User: The target is a rhodanese domain-containing protein from Erysipelotrichales.

Target sequence: MFGFGKKIEIKKLDINEGYRRYVKNPDKYVIICADEVKDFDNLHIAGAECLPLRIMDHFEDYYPEEDCIYCVYAINPAISERAYKKIYKKGYEVYDMGGFMDFHEQEEGLNASKRSLRRKK

Starting antibody Fv, with heavy (HC) and light (LC) chains each numbered sequentially: VH: EVQLVQSGAEVKKPGSSVKVSCKASGGNFSLYNISWVRQAPGQGLEWMGVIDLMIGTINYAQKFQGRVTITADESTSTAYMELSSLRSEDTAVYYCARSGKGQGPHAFAYWGQGTLVTVSS VL: NFMLTQPHSVSESPGKTVTISCTRSSGDIRIHHVQWYQQRPGSAPTTVIYENKKRPSGVPDRFSGSIDSSSNSASLTISGLKTEDEADYYCQSYDRRARAVVFGGGTKLTVL

Co-folded model of the target and the binder:
Amino acid sequence: MFGFGKKIEIKKLDINEGYRRYVKNPDKYVIICADEVKDFDNLHIAGAECLPLRIMDHFEDYYPEEDCIYCVYAINPAISERAYKKIYKKGYEVYDMGGFMDFHEQEEGLNASKRSLRRKK
Amino acid sequence: EVQLVQSGAEVKKPGSSVKVSCKASGGNFSLYNISWVRQAPGQGLEWMGVIDLMIGTINYAQKFQGRVTITADESTSTAYMELSSLRSEDTAVYYCARSGKGQGPHAFAYWGQGTLVTVSS
Amino acid sequence: NFMLTQPHSVSESPGKTVTISCTRSSGDIRIHHVQWYQQRPGSAPTTVIYENKKRPSGVPDRFSGSIDSSSNSASLTISGLKTEDEADYYCQSYDRRARAVVFGGGTKLTVL
């Protein structure tokens, strides 16, 4: 007799819908870019925060709040999915938004003005 | 045992700059945030900014944007805060504070002893 | 941007219980964790509560933290007051939109 294991279900969320939810409730929704800071600084969703996949095992050291809804994306959707799994296994409410190439909201002028808001080092 | 040891007291003239150091020992310097917090005589705590070495980001309080520079030297495990265009109201004790494992990046688990900066006319 | 409002001072006798409030002016107090710091005169602050109600190692269980969503506030409660508890107490939270830490104004606790 074979036993059945529980598989991790990937909760998908369209990246443009994720952004709209964030804009509507920016205290509740947290957008996380799983790319390295160099790629993040070059271009990212306005209001997103950078936490590279490389250090995602430390997620709770950066995001201890359990009542927030986390939404993760990356340039590469495989990176986004791996980041999603690490956050999900820690017991957080999280969605995989997939690849940055599917994000169209920035083309309406938001991305150009958000690029100029990047903080100085 | 984590310790944060700050540089000694300074007396400065208005219009000059001050640079305070914060040397960390014990634990891994690059895994945690270093914040700077000041306290004017008889007043409360005021957050100035933070550096995150794992991600590579720096954030400043809006009040200090343009006057404060936070840096770090990983080879010496030392963070620095430089405040320019000093005024008499910048007279305060300046603290460095470090985040702790499992407490999030915005909680201060460890504090330096404080550095008194006196700006005298 | 929001403020955290604390009473300027509180006092109570040794052995009694005191509660220090920390009210958030806008946005939900529950969204970001509240920390509490103790600062004795001439000393750096130390953490007595993190994540709303957790105590660091070495902090006695007579220190407790709580959240009241109806008043949009956090509270630090100190039972069995000792003279060594006489200090300034600060609450602290985070403004994610501003990417900034926010401290309360501080409360001077006098133990009479």
């Amino acid at each position: 007799m074979f036993g059945f294991g529980k598989k991790i279900e990937i909760k998908k969320l369209d990246i443009n819908e994720g952004y709209r939810r964030y804009v509507k409730n920016p205290d509740k929704y947290v957008i996380i870019c799983a790319d390295e800071v160099k790629d993040f600084d070059n271009l990212h969703i306005a209001g997103a925060e950078c936490l590279p996949l490389r250090i995602m095992d430390h997620f709770e050291d950066y995001y201890p709040e359990e009542d927030c809804i986390y939404c993760v994306y990356a340039i590469n959707p495989a990176i986004s999915e791996r980041a999603y799994k690490k956050i999900y296994k820690k017991g957080y409410e999280v969605y995989d938004m997939g690849g940055f190439m599917d994000f169209h909201e920035q083309e309406e002028g938001l991305n150009a003005s958000k690029r100029s808001l990047r903080r100085k080092k | 045992e984590v310790q944060l040891v700050q540089s000694g007291a300074e007396v400065k003239k208005p219009g000059s700059s001050v640079k305070v150091s914060c040397k960390a020992s014990g634990g891994n310097f690059s895994l945690y945030n270093i914040s700077w917090v000041r306290q004017a005589p008889g007043q409360g705590l005021e957050w100035m900014g933070v550096i995150d070495l794992m991600i590579g980001t720096i954030n400043y309080a809006q009040k200090f944007q343009g006057r404060v520079t936070i840096t770090a030297d990983e080879s010496t495990s030392t963070a620095y805060m430089e405040l320019s265009s000093l005024r008499s109201e910048d007279t305060a004790v300046y603290y460095c504070a470090r985040s702790g494992k499992g407490q999030g990046p915005h909680a201060f688990a460890y504090w330096g002893q404080g550095t008194l900066v006196t700006v005298s006319s | 941007n929001f403020m955290l409002t604390q009473p300027h001072s509180v006092s109570e006798s040794p052995g009694k219980t005191v509660t220090i409030s920390c009210t958030r002016s806008s946005g939900d107090i529950r969204i970001h964790h509240v920390q509490w710091y103790q600062q004795r005169p001439g000393s750096a602050p130390t953490t007595v509560i993190y994540e709303n109600k957790k105590r660091p190692s070495g902090v006695p269980d007579r220190f407790s933290g709580s959240i009241d969503s109806s008043s949009n506030s956090a509270s630090l409660t100190i039972s069995g007051l000792k003279t060594e508890d006489e200090a300034d107490y600060y609450c602290q939270s985070y403004d994610r939109r501003a990417r900034a830490v926010v401290f309360g104004g501080g409360t001077k606790l006098t133990v009479l």

Expert: All structures and binding outcomes here are computed predictions, with no measurements behind them.

User: Assess whether LC I31A damages binding to the target.

Expert: It doesn't; predicted binding improves. In CDR-L1, isoleucine only grazes target D27, K28, E65 and C68. Alanine settles against D27 and the pose shifts, letting LC R24 form a salt bridge and LC D28 a backbone hydrogen bond with that aspartate. LC R96 and R97 lose packing against target E49 and P26, respectively. The smaller side chain may let the loop seat better. This variant becomes the template for further swaps.

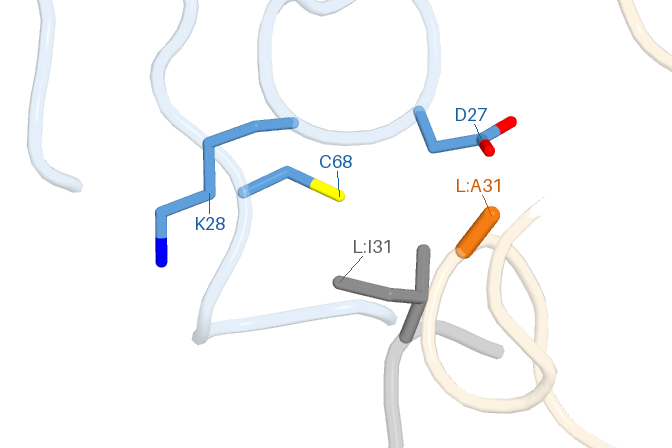
LC I31A beside target D27, K28 and C68, with the old side chain gray, the new one orange and target residues blue. Throughout, dashed lines are the polar contacts of just the one model drawn; the discussion ignores those that don't recur across predictions.

User: Should I prioritize HC I55L when choosing which binders to make?

Expert: No particular reason; predicted binding is about unchanged. This CDR-H2 residue keeps target P52 and Y62 but trades C50 and L51 for V37 and I55, while HC M54 loses its backbone hydrogen bond to target R54. Either isomer seems to suit this hydrophobic patch. The template keeps isoleucine.

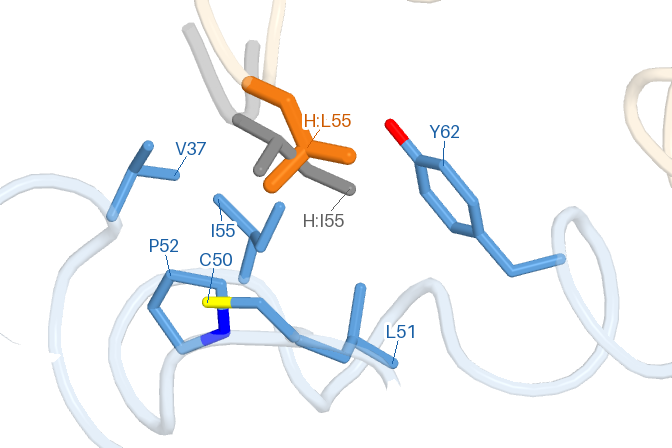
HC I55L among target V37, C50, L51, P52, I55 and Y62.

User: If HC K101N were made, would binding suffer?

Expert: No, it is expected to hold steady. The CDR-H3 lysine only brushes target D61, and asparagine finds no lasting partner. HC G102 loses its backbone hydrogen bond to D61, while LC R97 regains target P26. The charge appears dispensable, but the template stays as it is.

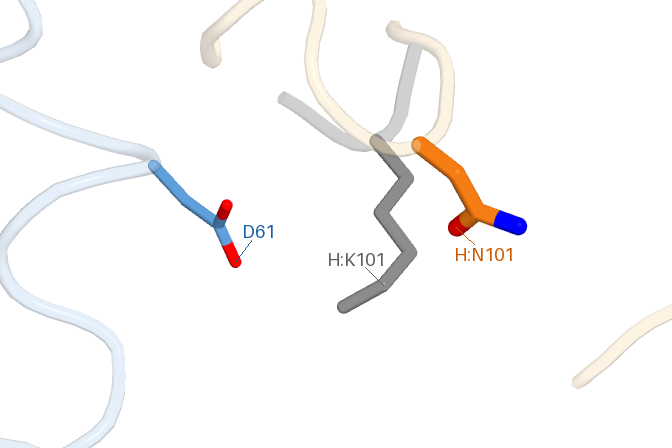
HC K101N near target D61.

User: Is the HC P105V variant a stronger binder than the template?

Expert: Yes, it is predicted to be far stronger. Proline in CDR-H3 rests on target Y62; valine packs against both D61 and Y62 and forms a backbone-to-backbone hydrogen bond with D61. Proline lacks an amide hydrogen, so replacing it plausibly enables that bond. LC R96 also regains packing on target E49, although HC I55 loses target C50 and HC G102 its bond to D61. This becomes the template.

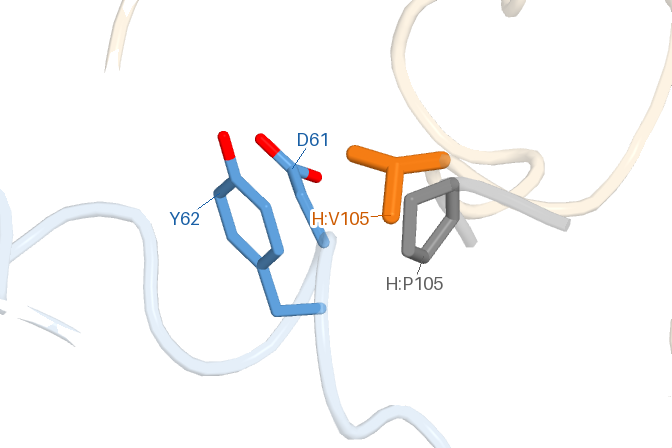
HC P105V with target D61 and Y62.

User: How does HC M54W change affinity for the target?

Expert: It probably lowers it, by the prediction. Both CDR-H2 residues hydrogen-bond through their backbone to target R54 and touch H58, but tryptophan exchanges target I55 for Y62. The rigid ring may fit less well than a flexible chain, and a new salt bridge from LC R97 to target D27 doesn't compensate. Methionine stays.

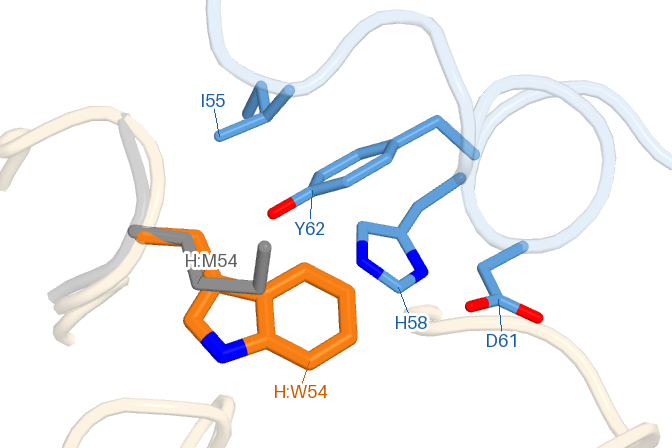
HC M54W beside target I55, H58, D61 and Y62.

User: How would binding shift if the binder took on HC M54L?

Expert: Modelled binding hardly shifts. Leucine preserves methionine's contacts with target R54, I55 and H58, and neighboring HC I55 now also touches target I55. A medium-sized aliphatic chain appears sufficient. The template is unchanged.

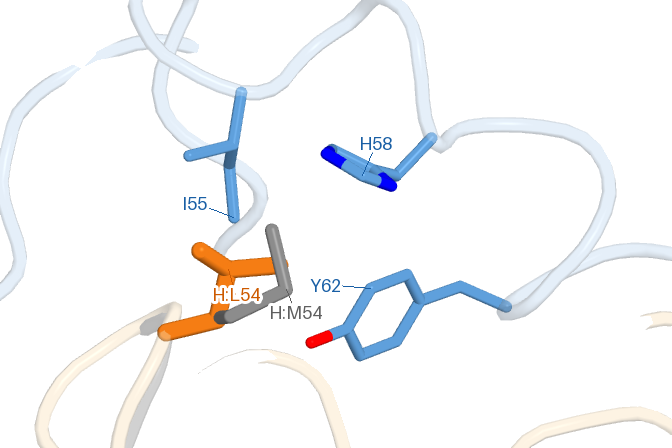
HC M54L beside target I55, H58 and Y62.

User: Assess whether HC H106R damages binding.

Expert: It doesn't; computed binding is stable. The CDR-H3 histidine skims target Y62, and arginine skims both Y62 and E49 without forming a salt bridge. Neither seems to contribute much, and histidine stays.

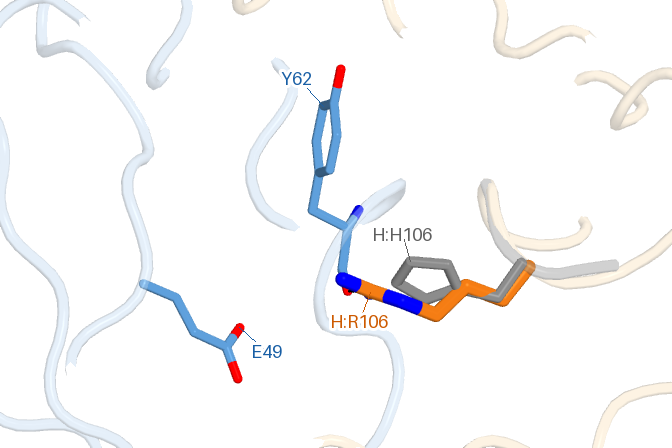
HC H106R near target E49 and Y62.

User: Should I prioritize HC V105L?

Expert: No, deprioritize it; predicted binding falls. Leucine retains the backbone bond to target D61 and the packing against D61 and Y62, so the contacts don't explain the drop. Valine's branching next to the backbone may suit the loop better, and it remains in the template.

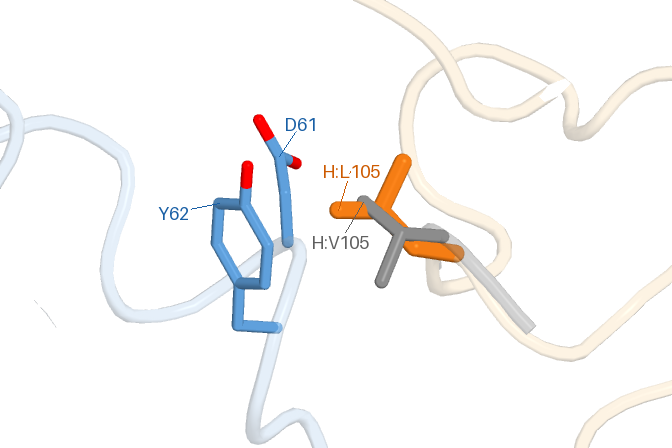
HC V105L with target D61 and Y62.

User: If HC I58V were made, would binding suffer?

Expert: No, it holds steady in the prediction. The CDR-H2 isoleucine pairs its backbone with that of target R115 and leans on L117, whereas valine keeps no consistent contact. This suggests that these contacts near the target's C-terminus add little. The swap isn't carried forward.

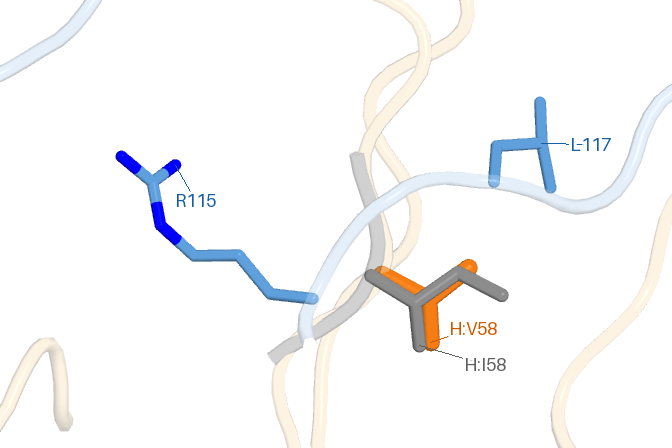
HC I58V alongside target R115 and L117.

User: Is the LC H32T variant a stronger binder than the template?

Expert: Yes, it is modelled as stronger. The CDR-L1 histidine hydrogen-bonds to and packs against target E65, which threonine scarcely reaches, so local contacts don't explain the gain. LC R97 acquires a salt bridge to target D27, perhaps because the smaller residue lets nearby loops adjust. This becomes the template.

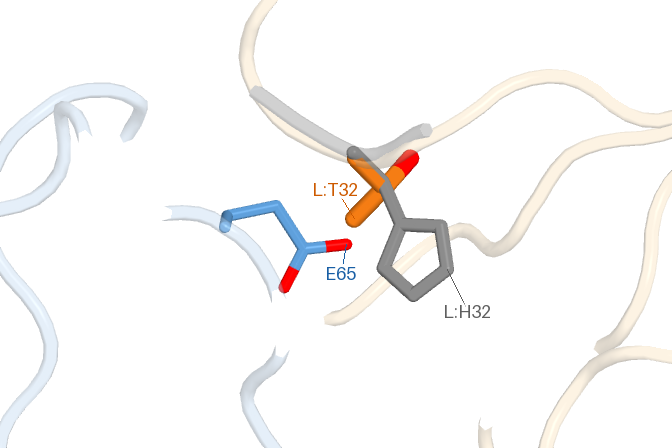
LC H32T near target E65.

User: How does HC N33P change affinity?

Expert: It raises predicted affinity. Asparagine and proline both make only glancing contact with target Y62, while LC T32 now packs against target E65. Proline may hold CDR-H1 in a useful shape, though the contacts don't establish that. The template takes on this swap.

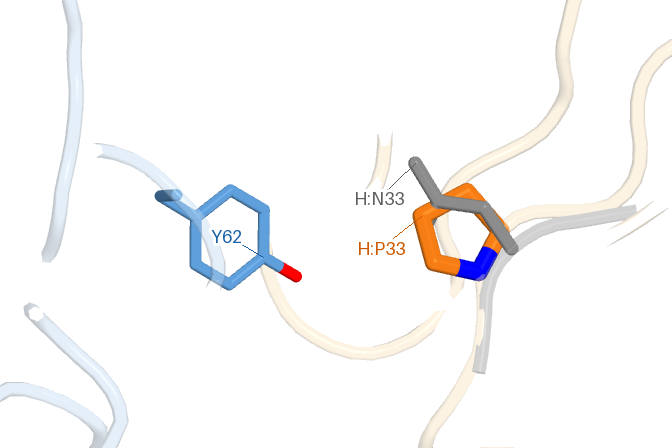
HC N33P near target Y62.

User: How would binding shift with LC R96W?

Expert: It is predicted to weaken sharply. The CDR-L3 arginine forms salt bridges with target E49 and E65 and lies against E49 and Y63. Tryptophan holds no stable contact, the pose shifts, and LC T32 loses its packing on E65. A bulky neutral ring seems a poor match for this acidic site. Arginine stays.

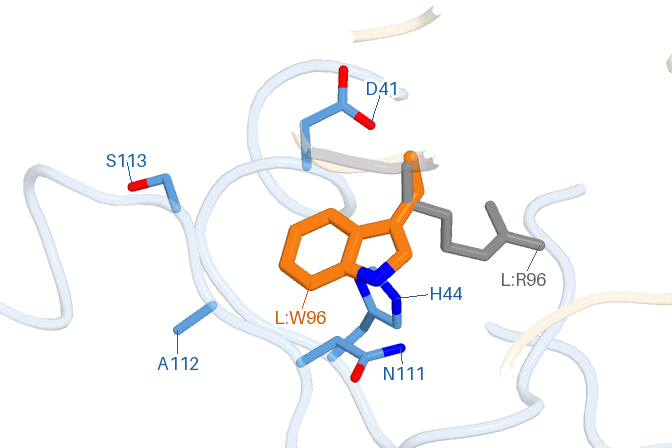
LC R96W, with the old binder laid onto the new pose, near target D41, H44, N111, A112 and S113.

User: Assess whether LC R96Y damages binding.

Expert: It does; predicted binding suffers greatly. Tyrosine packs against target E49, Y63 and E65, and hydrogen-bonds to E65 and the Y62 backbone. Yet the salt bridges are gone, as is LC T32's packing on E65. Since even a well-engaged aromatic falls so far short, positive charge is probably what matters. The template keeps arginine.

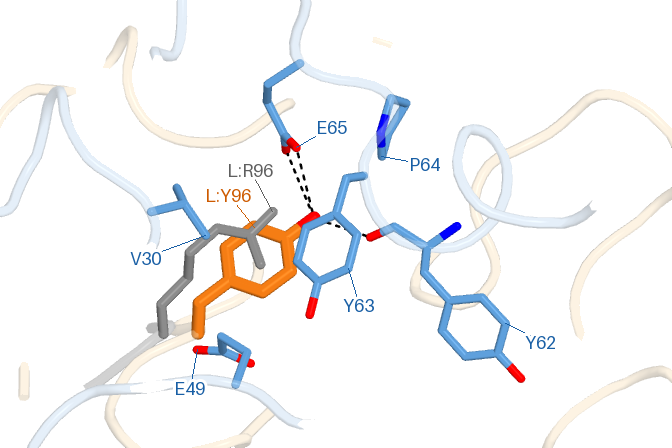
LC R96Y among target V30, E49, Y62, Y63, P64 and E65.

User: Should I prioritize HC D52I?

Expert: No; binding is expected to fall. The CDR-H2 aspartate packs against and hydrogen-bonds to target Y62, and isoleucine keeps only the packing. HC L31 gains contacts with target H58 and Y62, but HC M54 loses H58 and HC V105 loses its hold on target D61. The polar bond may keep the surrounding loops aligned. Aspartate stays.

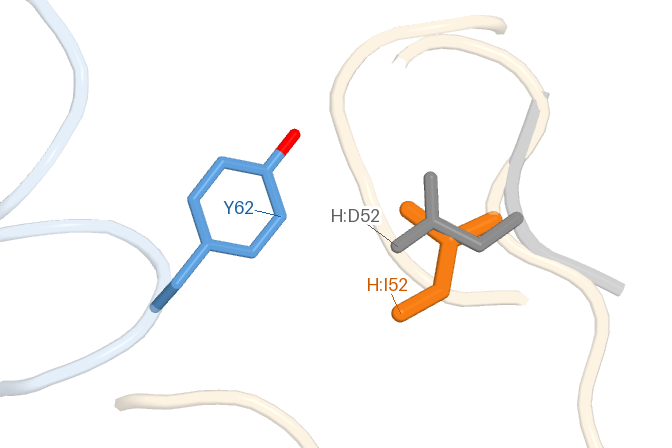
HC D52I beside target Y62.

User: If HC V105I were made, would binding suffer?

Expert: No, modelled binding holds steady. Isoleucine keeps valine's backbone bond to target D61 and its packing on D61 and Y62, although LC T32 slips off target E65. Unlike leucine, isoleucine shares valine's beta branching, which supports a preference for that shape. The template retains valine.

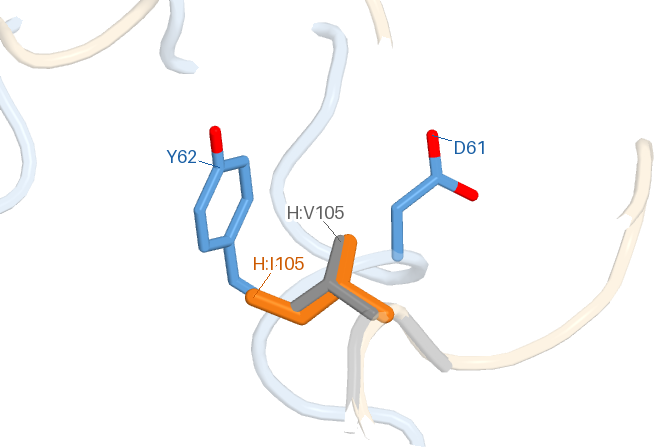
HC V105I with target D61 and Y62.

User: Is the HC N59Y variant a stronger binder than the template?

Expert: No, it is predicted to be about equivalent. The CDR-H2 asparagine only brushes target R115, and tyrosine finds no regular partner, so the added ring apparently goes unused. Asparagine stays.

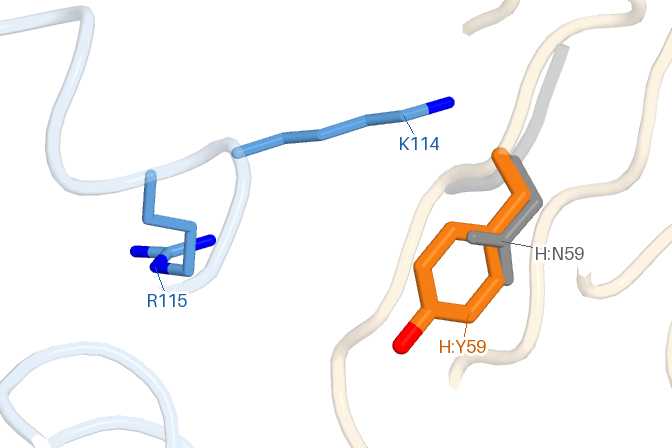
HC N59Y near target K114 and R115.

User: How does LC R99S change affinity?

Expert: It leaves computed affinity about the same. The CDR-L3 arginine rests on target F40 and hydrogen-bonds to the A48 backbone, while serine bonds to target R115 instead. These interactions may offset each other, or may all be minor. The template is unchanged.

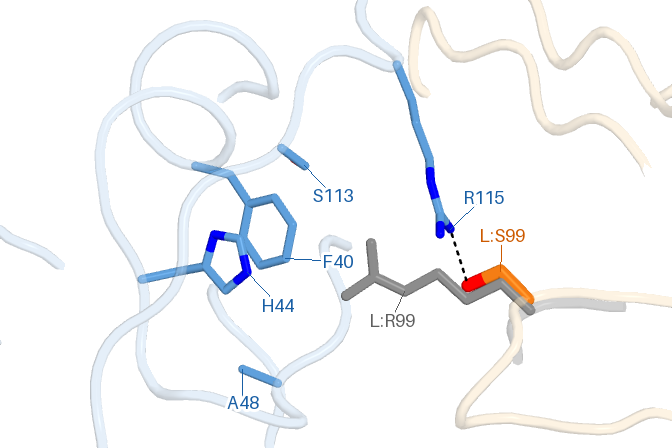
LC R99S among target F40, H44, A48, S113 and R115.

User: Which variant ranks best overall?

Expert: The one combining LC I31A, LC H32T, HC N33P and HC P105V. It has a confidently modelled interface and is predicted to bind far better than the start.

Its sequence: VH: EVQLVQSGAEVKKPGSSVKVSCKASGGNFSLYPISWVRQAPGQGLEWMGVIDLMIGTINYAQKFQGRVTITADESTSTAYMELSSLRSEDTAVYYCARSGKGQGVHAFAYWGQGTLVTVSS VL: NFMLTQPHSVSESPGKTVTISCTRSSGDIRATHVQWYQQRPGSAPTTVIYENKKRPSGVPDRFSGSIDSSSNSASLTISGLKTEDEADYYCQSYDRRARAVVFGGGTKLTVL

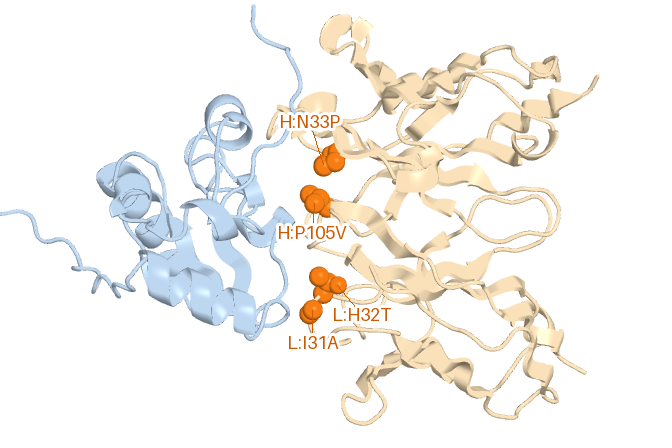
The final complex, with the target pale blue, the binder pale orange and side chains that differ from the start as orange spheres.

User: What does this target want from a binder?

Expert: The predictions favor arginine at LC 96 to pair with target E49 and E65, beta-branched valine or isoleucine at HC 105 against target D61 and Y62, and aspartate at HC 52 to hydrogen-bond with Y62. Around these, they favor medium-sized aliphatic residues at HC 54 and 55, small ones at LC 31 and 32, and proline at HC 33. HC 58, 59, 101 and 106 and LC 99 tolerate the swaps tried.

They argue against neutral aromatics at LC 96 above all, and also against proline or leucine at HC 105, tryptophan at HC 54 and isoleucine at HC 52.